Antibody Fv variants against an HTH arsR-type domain-containing protein

The antibody Fv described here covers a largely helical surface of an HTH arsR-type domain-containing protein, together with adjoining loops and a short stretch of strand. Aromatic side chains lie among acidic and basic ones across this surface. Nothing here is a binding measurement, as both structures and outcomes are computed predictions.

Target sequence: MKEIKLYNQSTPQSFQIYEKKFKALADQKRLHILYELCQRGETCVCDLTGFLELPQSKLSYHLKLLLDANLIKKETKGTWSYYDINKKEVDALLSEQLCCIFRPMS

Starting Fv: VH: QVQLVQSGAEVKKPGASVKVSCKAFGYTFTIHKIHWVRQAPGQGLEWVGWIDILFGVTNYAQKFQGRVTMTRDTSISTAYMELSRLRSDDTAVYYCARELLVKGSSIALDYWGQGTMVTVSS VL: DIQMTQSPSSVSASVGDRVTIACRASQSVRNHLNWYQQRPGKAPQLLIYAASTLHSGVPSRFSGSGSGTDFTLTINSLQPEDFATYYCQQSRGGRLTFGGGTKLEIK

Residues are numbered sequentially along each chain, not by an antibody scheme, and heavy and light denote the binder's chains. In the starting design, CDR-H2 rests against target His32, Tyr35 and Phe51, CDR-H3 gathers around target Arg40 and Phe51, and the light chain meets target Asp47, Trp80 and Tyr82. Each round mutates the running best, initially this design, and is compared with it.

Round 1 makes heavy F55Y in CDR-H2, where the phenylalanine lies against target His32 and Tyr35. The variant ranks worse. The tyrosine stays on target Tyr35 and hydrogen bonds to the backbone of target Ile101, but leaves His32. Although heavy Asp52 also gains a hydrogen bond to target Tyr35, the added polar contacts apparently do not repay the altered ring packing.

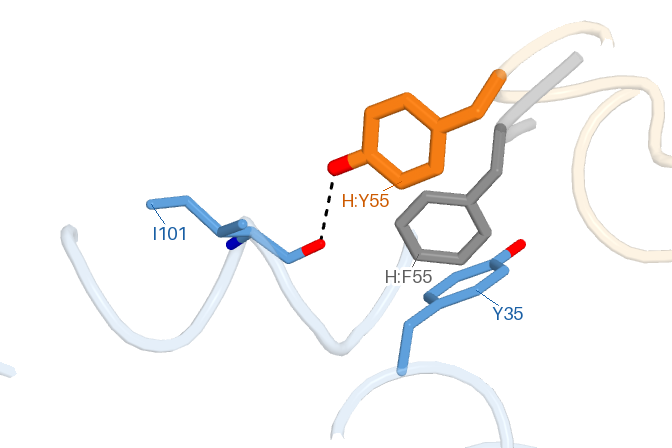
Heavy F55Y beside target Tyr35 and Ile101, with the old binder laid onto the new pose, the old side chain gray, the new one orange and target residues blue. Here and below, any dashes link polar atoms that lie close in one sampled model; some don't hold up in repeat predictions, and the text doesn't count them.

Round 2 tests heavy I107L, at a CDR-H3 position in contact with target Phe51. The calculation disfavors it. Leucine still reaches the ring, but heavy Lys103 loses its hold on target Cys38 and Arg40, and heavy Ser105 its hydrogen bond to target Asp47. Moving the branch point of the side chain may shift the rest of the loop.

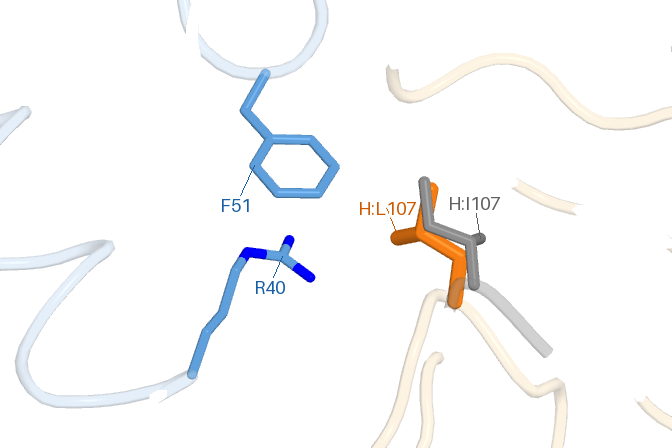
Heavy I107L with target Arg40 and Phe51.

In round 3, heavy S105G removes a CDR-H3 side chain that hydrogen bonds to target Asp47 and sits against both Asp47 and Phe51. The ranking is about the same, and the mutation is not kept. Glycine makes no lasting contact with the target, which suggests that the serine's interactions are worth little on balance.

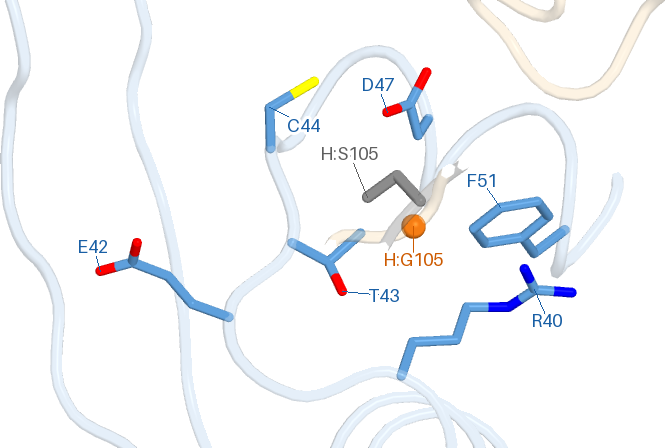
Heavy S105G with target Arg40, Thr43, Asp47 and Phe51.

Round 4 replaces the same serine, next to target Asp47 and Phe51, with an aromatic ring through heavy S105F. This design ranks far worse. The complex cannot be modelled reliably, so no new contacts can be described, but crowding by the ring is a plausible cause.

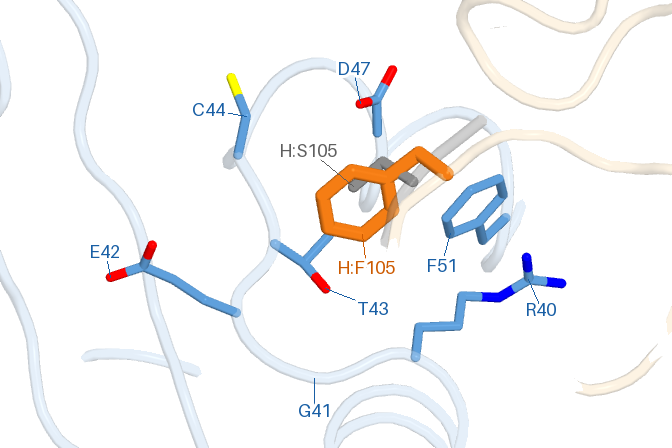
Heavy S105F with target Arg40, Glu42, Thr43, Asp47 and Phe51.

Round 5 makes heavy S106G at the next serine, which only grazes target Arg40. The calculation has no real preference between the two. Glycine has no steady partner, and heavy Ser105 drops its contact with target Asp47, again suggesting that this contact is dispensable.

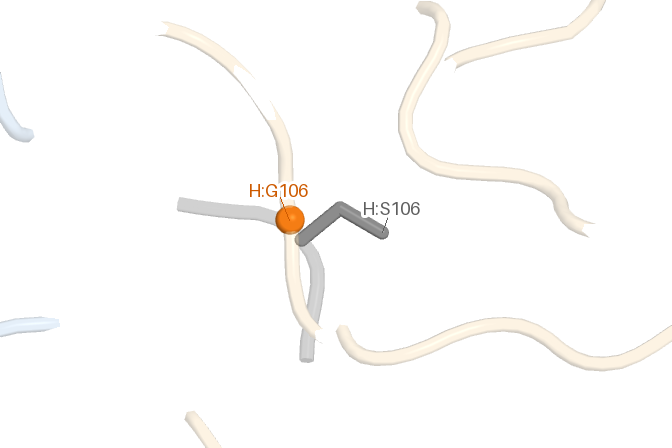
Heavy S106G, with no target residue near enough to draw.

In round 6, heavy E99D shortens the CDR-H3 acid that forms a salt bridge with target Arg40. The variant ranks level with the running best. Aspartate preserves the bridge, probably because the long, flexible arginine can meet a carboxylate at either distance.

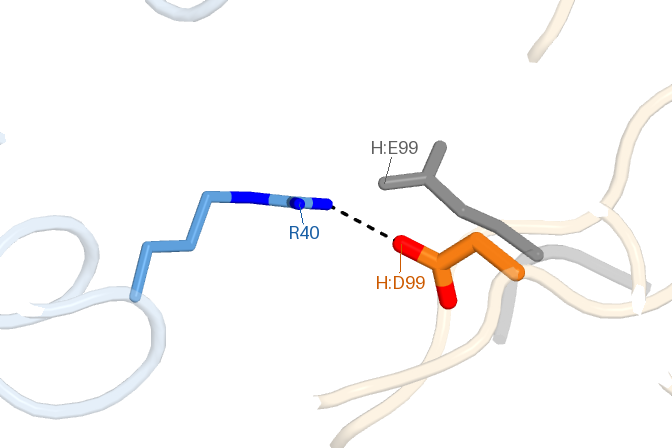
Heavy E99D with target Arg40.

Round 7 tests heavy I107N, putting a polar amide where isoleucine touches target Phe51. It is strongly disfavored, and no dependable binding geometry emerges. Asparagine is similar in size but costly to take out of water, so it is likely a poor partner for the nonpolar ring.

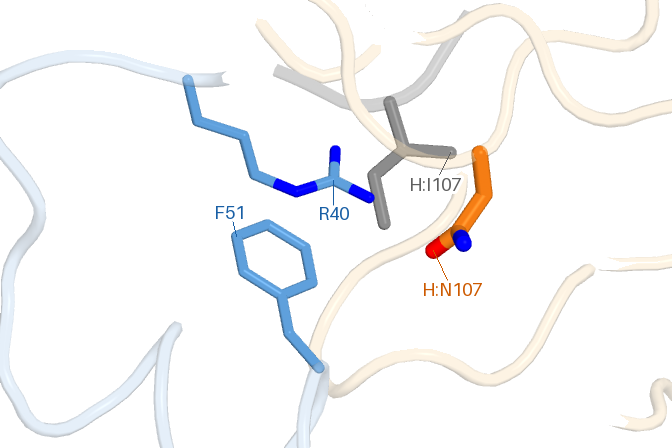
Heavy I107N with target Arg40 and Phe51.

Round 8 makes light R30K in CDR-L1, where arginine forms a salt bridge with target Asp47 and a hydrogen bond with Tyr82. The ranking hardly moves. Lysine retains the hydrogen bond and gives up the salt bridge, a loss that this version of the interface seems able to absorb.

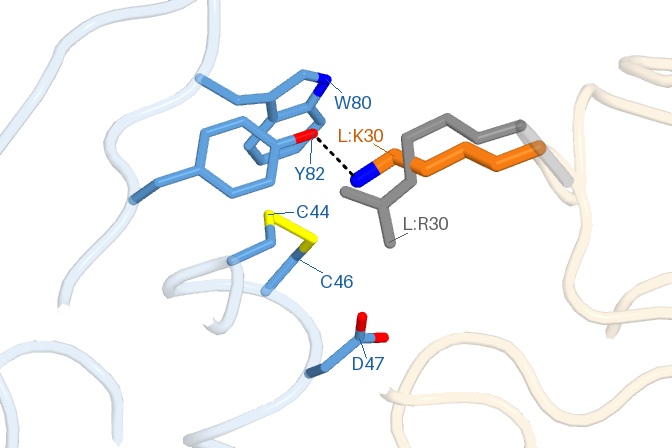
Light R30K with target Cys44, Cys46, Asp47, Trp80 and Tyr82.

Round 9 combines heavy S106F + heavy I107V + light R30K. The serine brushes target Arg40, the isoleucine touches Phe51, and the arginine engages Asp47 and Tyr82. The combination is neither favored nor disfavored. The backbone of heavy Phe106 hydrogen bonds to target Arg40, valine stays on target Phe51, and lysine again keeps only target Tyr82. The mutations may each be tolerated, or their effects may cancel.

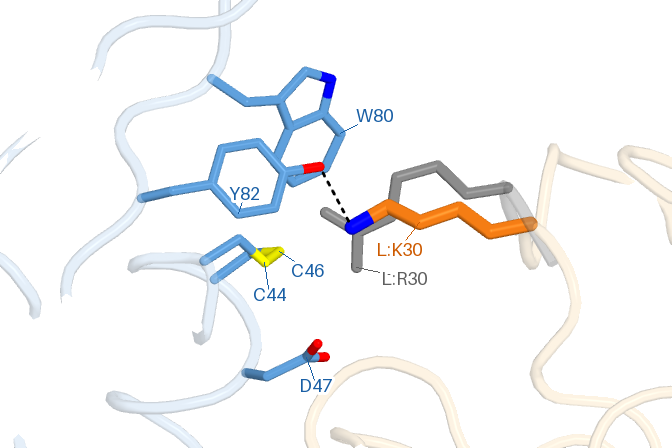
Light R30K in the round 9 variant, with target Cys44, Asp47, Trp80 and Tyr82.

In round 10, heavy K103I replaces a CDR-H3 lysine that runs alongside target Arg40 and hydrogen bonds to the backbone of Cys38. The result ranks far worse, and the placement of the Fv becomes uncertain. Isoleucine is short, branched and unable to donate a side-chain hydrogen bond, so the position probably needs reach, a positive tip or both.

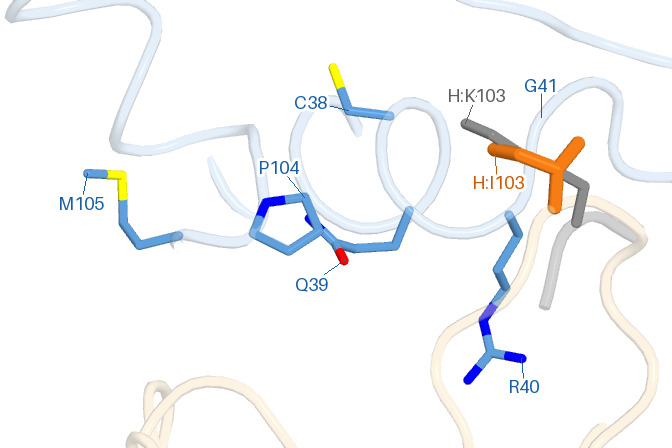
Heavy K103I with target Cys38, Gln39, Arg40 and Gly41.

Round 11 applies heavy F55I+S105Y+I107M. On the target, the phenylalanine contacts His32 and Tyr35, the serine Asp47 and Phe51, and the isoleucine Phe51. The calculation strongly disfavors the set. Heavy Ile55 keeps target Tyr35 but not His32, the new tyrosine presses against target Arg40, Thr43, Asp47 and Phe51, and methionine spans target Arg40 and Phe51. Rounds 1 and 4 cast suspicion on the first two mutations, but none is isolated here.

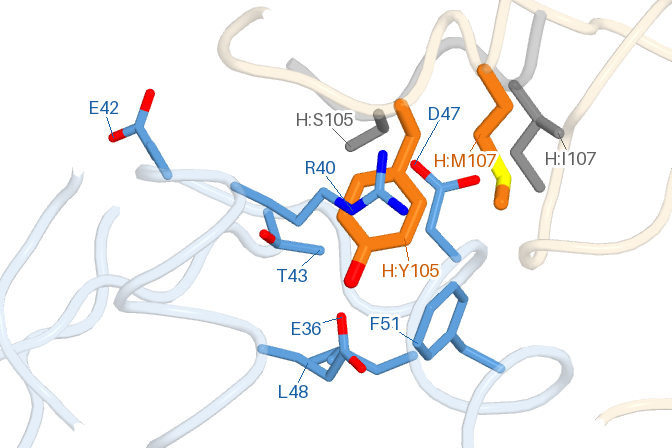
Heavy S105Y+I107M with target Arg40, Thr43, Asp47 and Phe51.

Round 12 applies heavy K103R+S105G+I107M, still to the starting design. The lysine contacts target Cys38 and Arg40, the serine Asp47 and Phe51, and the isoleucine Phe51. This variant ranks better and becomes the running best, carrying all three mutations forward. Arginine reproduces the lysine's contacts, glycine only skims target Arg40, and methionine lies on target Phe51, while heavy Leu101 moves from target Met105 to Gln39. Since S105G alone makes little difference, the gain presumably involves another of the mutations or their combination, perhaps with glycine leaving room for methionine to settle.

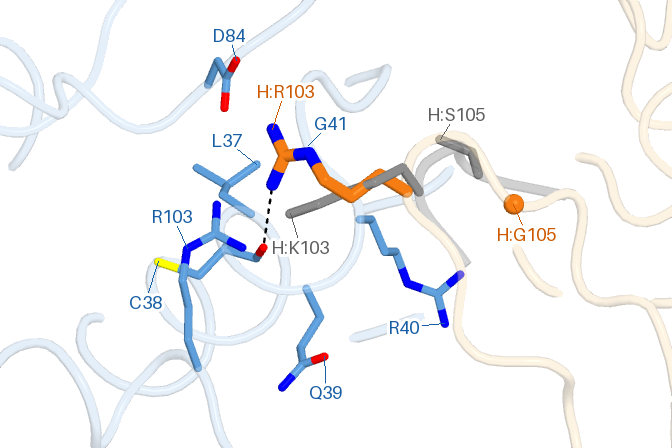
Heavy K103R+S105G with target Cys38, Gln39, Arg40, Gly41 and Asp84.

Round 13 makes heavy F55L, exchanging the ring on target His32 and Tyr35 for an aliphatic group. It ranks worse than the running best. Leucine touches both residues, but heavy Trp50 parts from target Gly50 and heavy Val57 from target Glu53. Taken with round 1, this suggests that a flat ring without a hydroxyl seats CDR-H2 best.

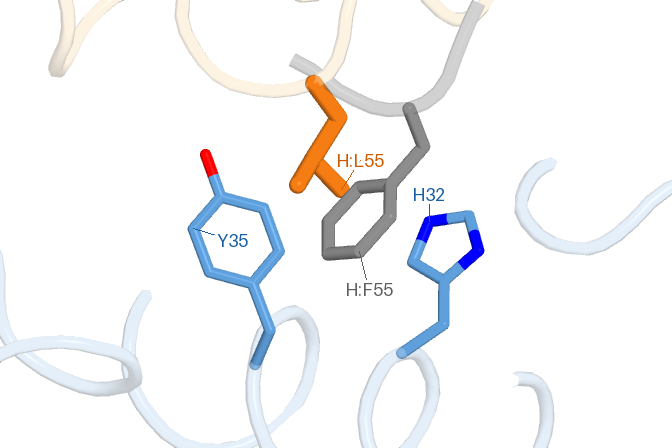
Heavy F55L with target His32 and Tyr35.

Round 14 tests light R30K in the current background, where the arginine pairs with target Asp47 and leans on Trp80. The mutation is strongly disfavored, in contrast to round 8. Lysine keeps the salt bridge but not the tryptophan contact, and light Arg92 also leaves target Trp80 and pairs with Asp47. Uncovering the tryptophan may be the cost, and the effect of this mutation evidently depends on the rest of the design.

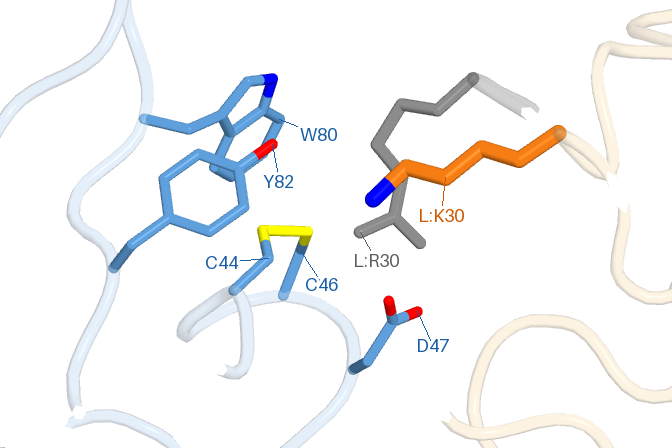
Light R30K in the round 14 variant, with target Cys44, Asp47, Trp80 and Tyr82.

In round 15, heavy L101I changes the CDR-H3 leucine that now rests on target Gln39. The calculation favors isoleucine, and it is carried forward. The Gln39 contact persists, and the backbone of heavy Gly105 gains a hydrogen bond to target Arg40. Branching closer to the main chain may steady the loop in a shape that suits this arginine.

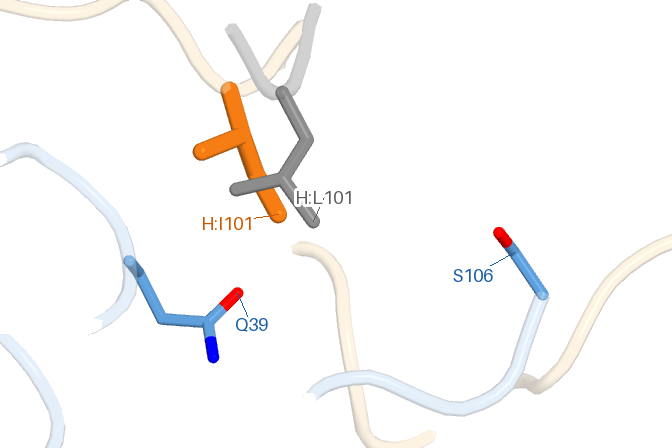
Heavy L101I with target Gln39 and target Ser106.

Round 16 makes heavy S106N, at the serine that lies just within reach of target Arg40. The variant ranks better and takes over as the running best. The backbones of heavy Asn106 and Gly104 gain hydrogen bonds to target Arg40, while that of heavy Gly105 is lost. Asparagine readily adopts turn conformations and may act through loop shape. The backbone bonds alone are an incomplete explanation, since they also appear in round 9 without a net gain.

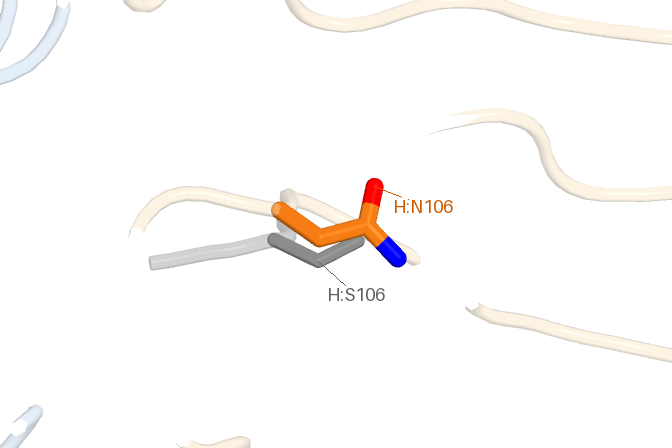
Heavy S106N, with no target residue within drawing distance.

Round 17 restores lysine with heavy R103K, at a point where the arginine makes only glancing contact with target Arg40, Gly41 and Glu42. The two designs rank about equally, so arginine stays. Lysine lies along target Arg40, and either long, basic residue appears to serve. This hints that K103R is not the main source of the gain in round 12.

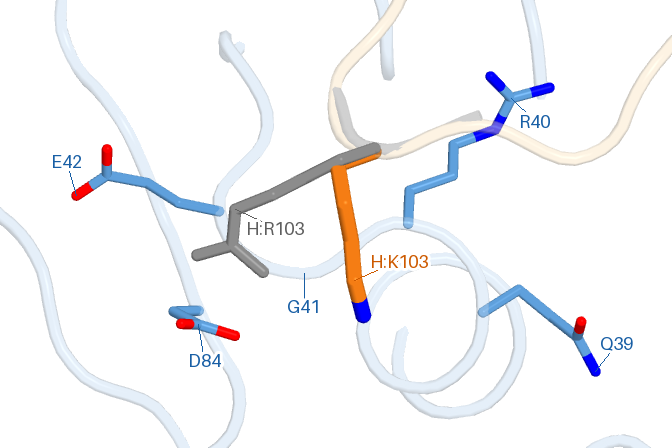
Heavy R103K with target Gln39, Arg40, Gly41, Glu42 and Asp84.

In round 18, heavy V102A trims a CDR-H3 valine that has only marginal contact with target Arg40. The design ranks far worse. Alanine remains at the fringe of target Gln39 and Arg40, and heavy Arg103 gains a salt bridge with target Asp84. However, heavy Gly104 loses a hydrogen bond to target Arg40, and heavy Trp50 and Val57 separate from target Gly50 and His32. The valine's own target contact does not explain so large an effect, and it may instead brace the loop.

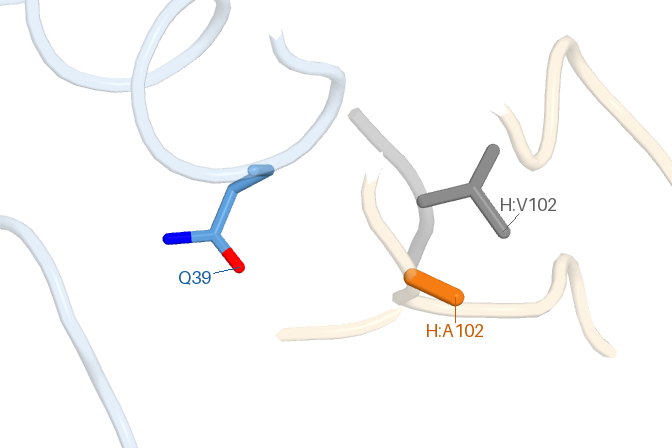
Heavy V102A beside target Gln39, with the old binder laid onto the new pose.

The best design overall is that of round 16, which carries heavy L101I+K103R+S105G+S106N+I107M and an unchanged light chain. It ranks far better than the start, and its interface is predicted with confidence.

Final Fv: VH: QVQLVQSGAEVKKPGASVKVSCKAFGYTFTIHKIHWVRQAPGQGLEWVGWIDILFGVTNYAQKFQGRVTMTRDTSISTAYMELSRLRSDDTAVYYCARELIVRGGNMALDYWGQGTMVTVSS VL: DIQMTQSPSSVSASVGDRVTIACRASQSVRNHLNWYQQRPGKAPQLLIYAASTLHSGVPSRFSGSGSGTDFTLTINSLQPEDFATYYCQQSRGGRLTFGGGTKLEIK

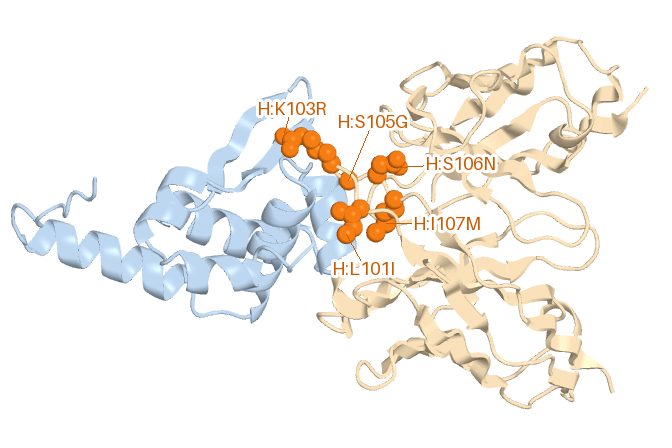
The whole final complex, with the target pale blue, the binder pale orange and the side chains that differ from the start as orange spheres.

The predictions favor a binder whose CDR-H3 fits around target Arg40, offering it an acid at heavy position 99, either glutamate or aspartate, and backbone hydrogen bonds from heavy positions 104 and 106. The preferred heavy loop has isoleucine at 101, valine at 102, arginine or lysine at 103, a small residue at 105 and asparagine at 106. Target Phe51 calls for a nonpolar partner of suitable shape at heavy 107, which in the best design is methionine accompanied by heavy Gly105.

Outside that loop, the calculation prefers heavy Phe55 against target His32 and Tyr35, and light Arg30 against target Asp47 and Trp80. The modelled interface also pairs heavy Lys33 with target Glu36, heavy Trp50 with target Phe51 and light Arg92 with target Trp80, although these positions are not varied. The heavy-chain choices to avoid are tyrosine or leucine at 55, alanine at 102, isoleucine at 103, a bulky ring at 105, and asparagine or leucine at 107. Lysine at light position 30 is tolerated with the starting CDR-H3 but strongly disfavored once that loop carries K103R+S105G+I107M.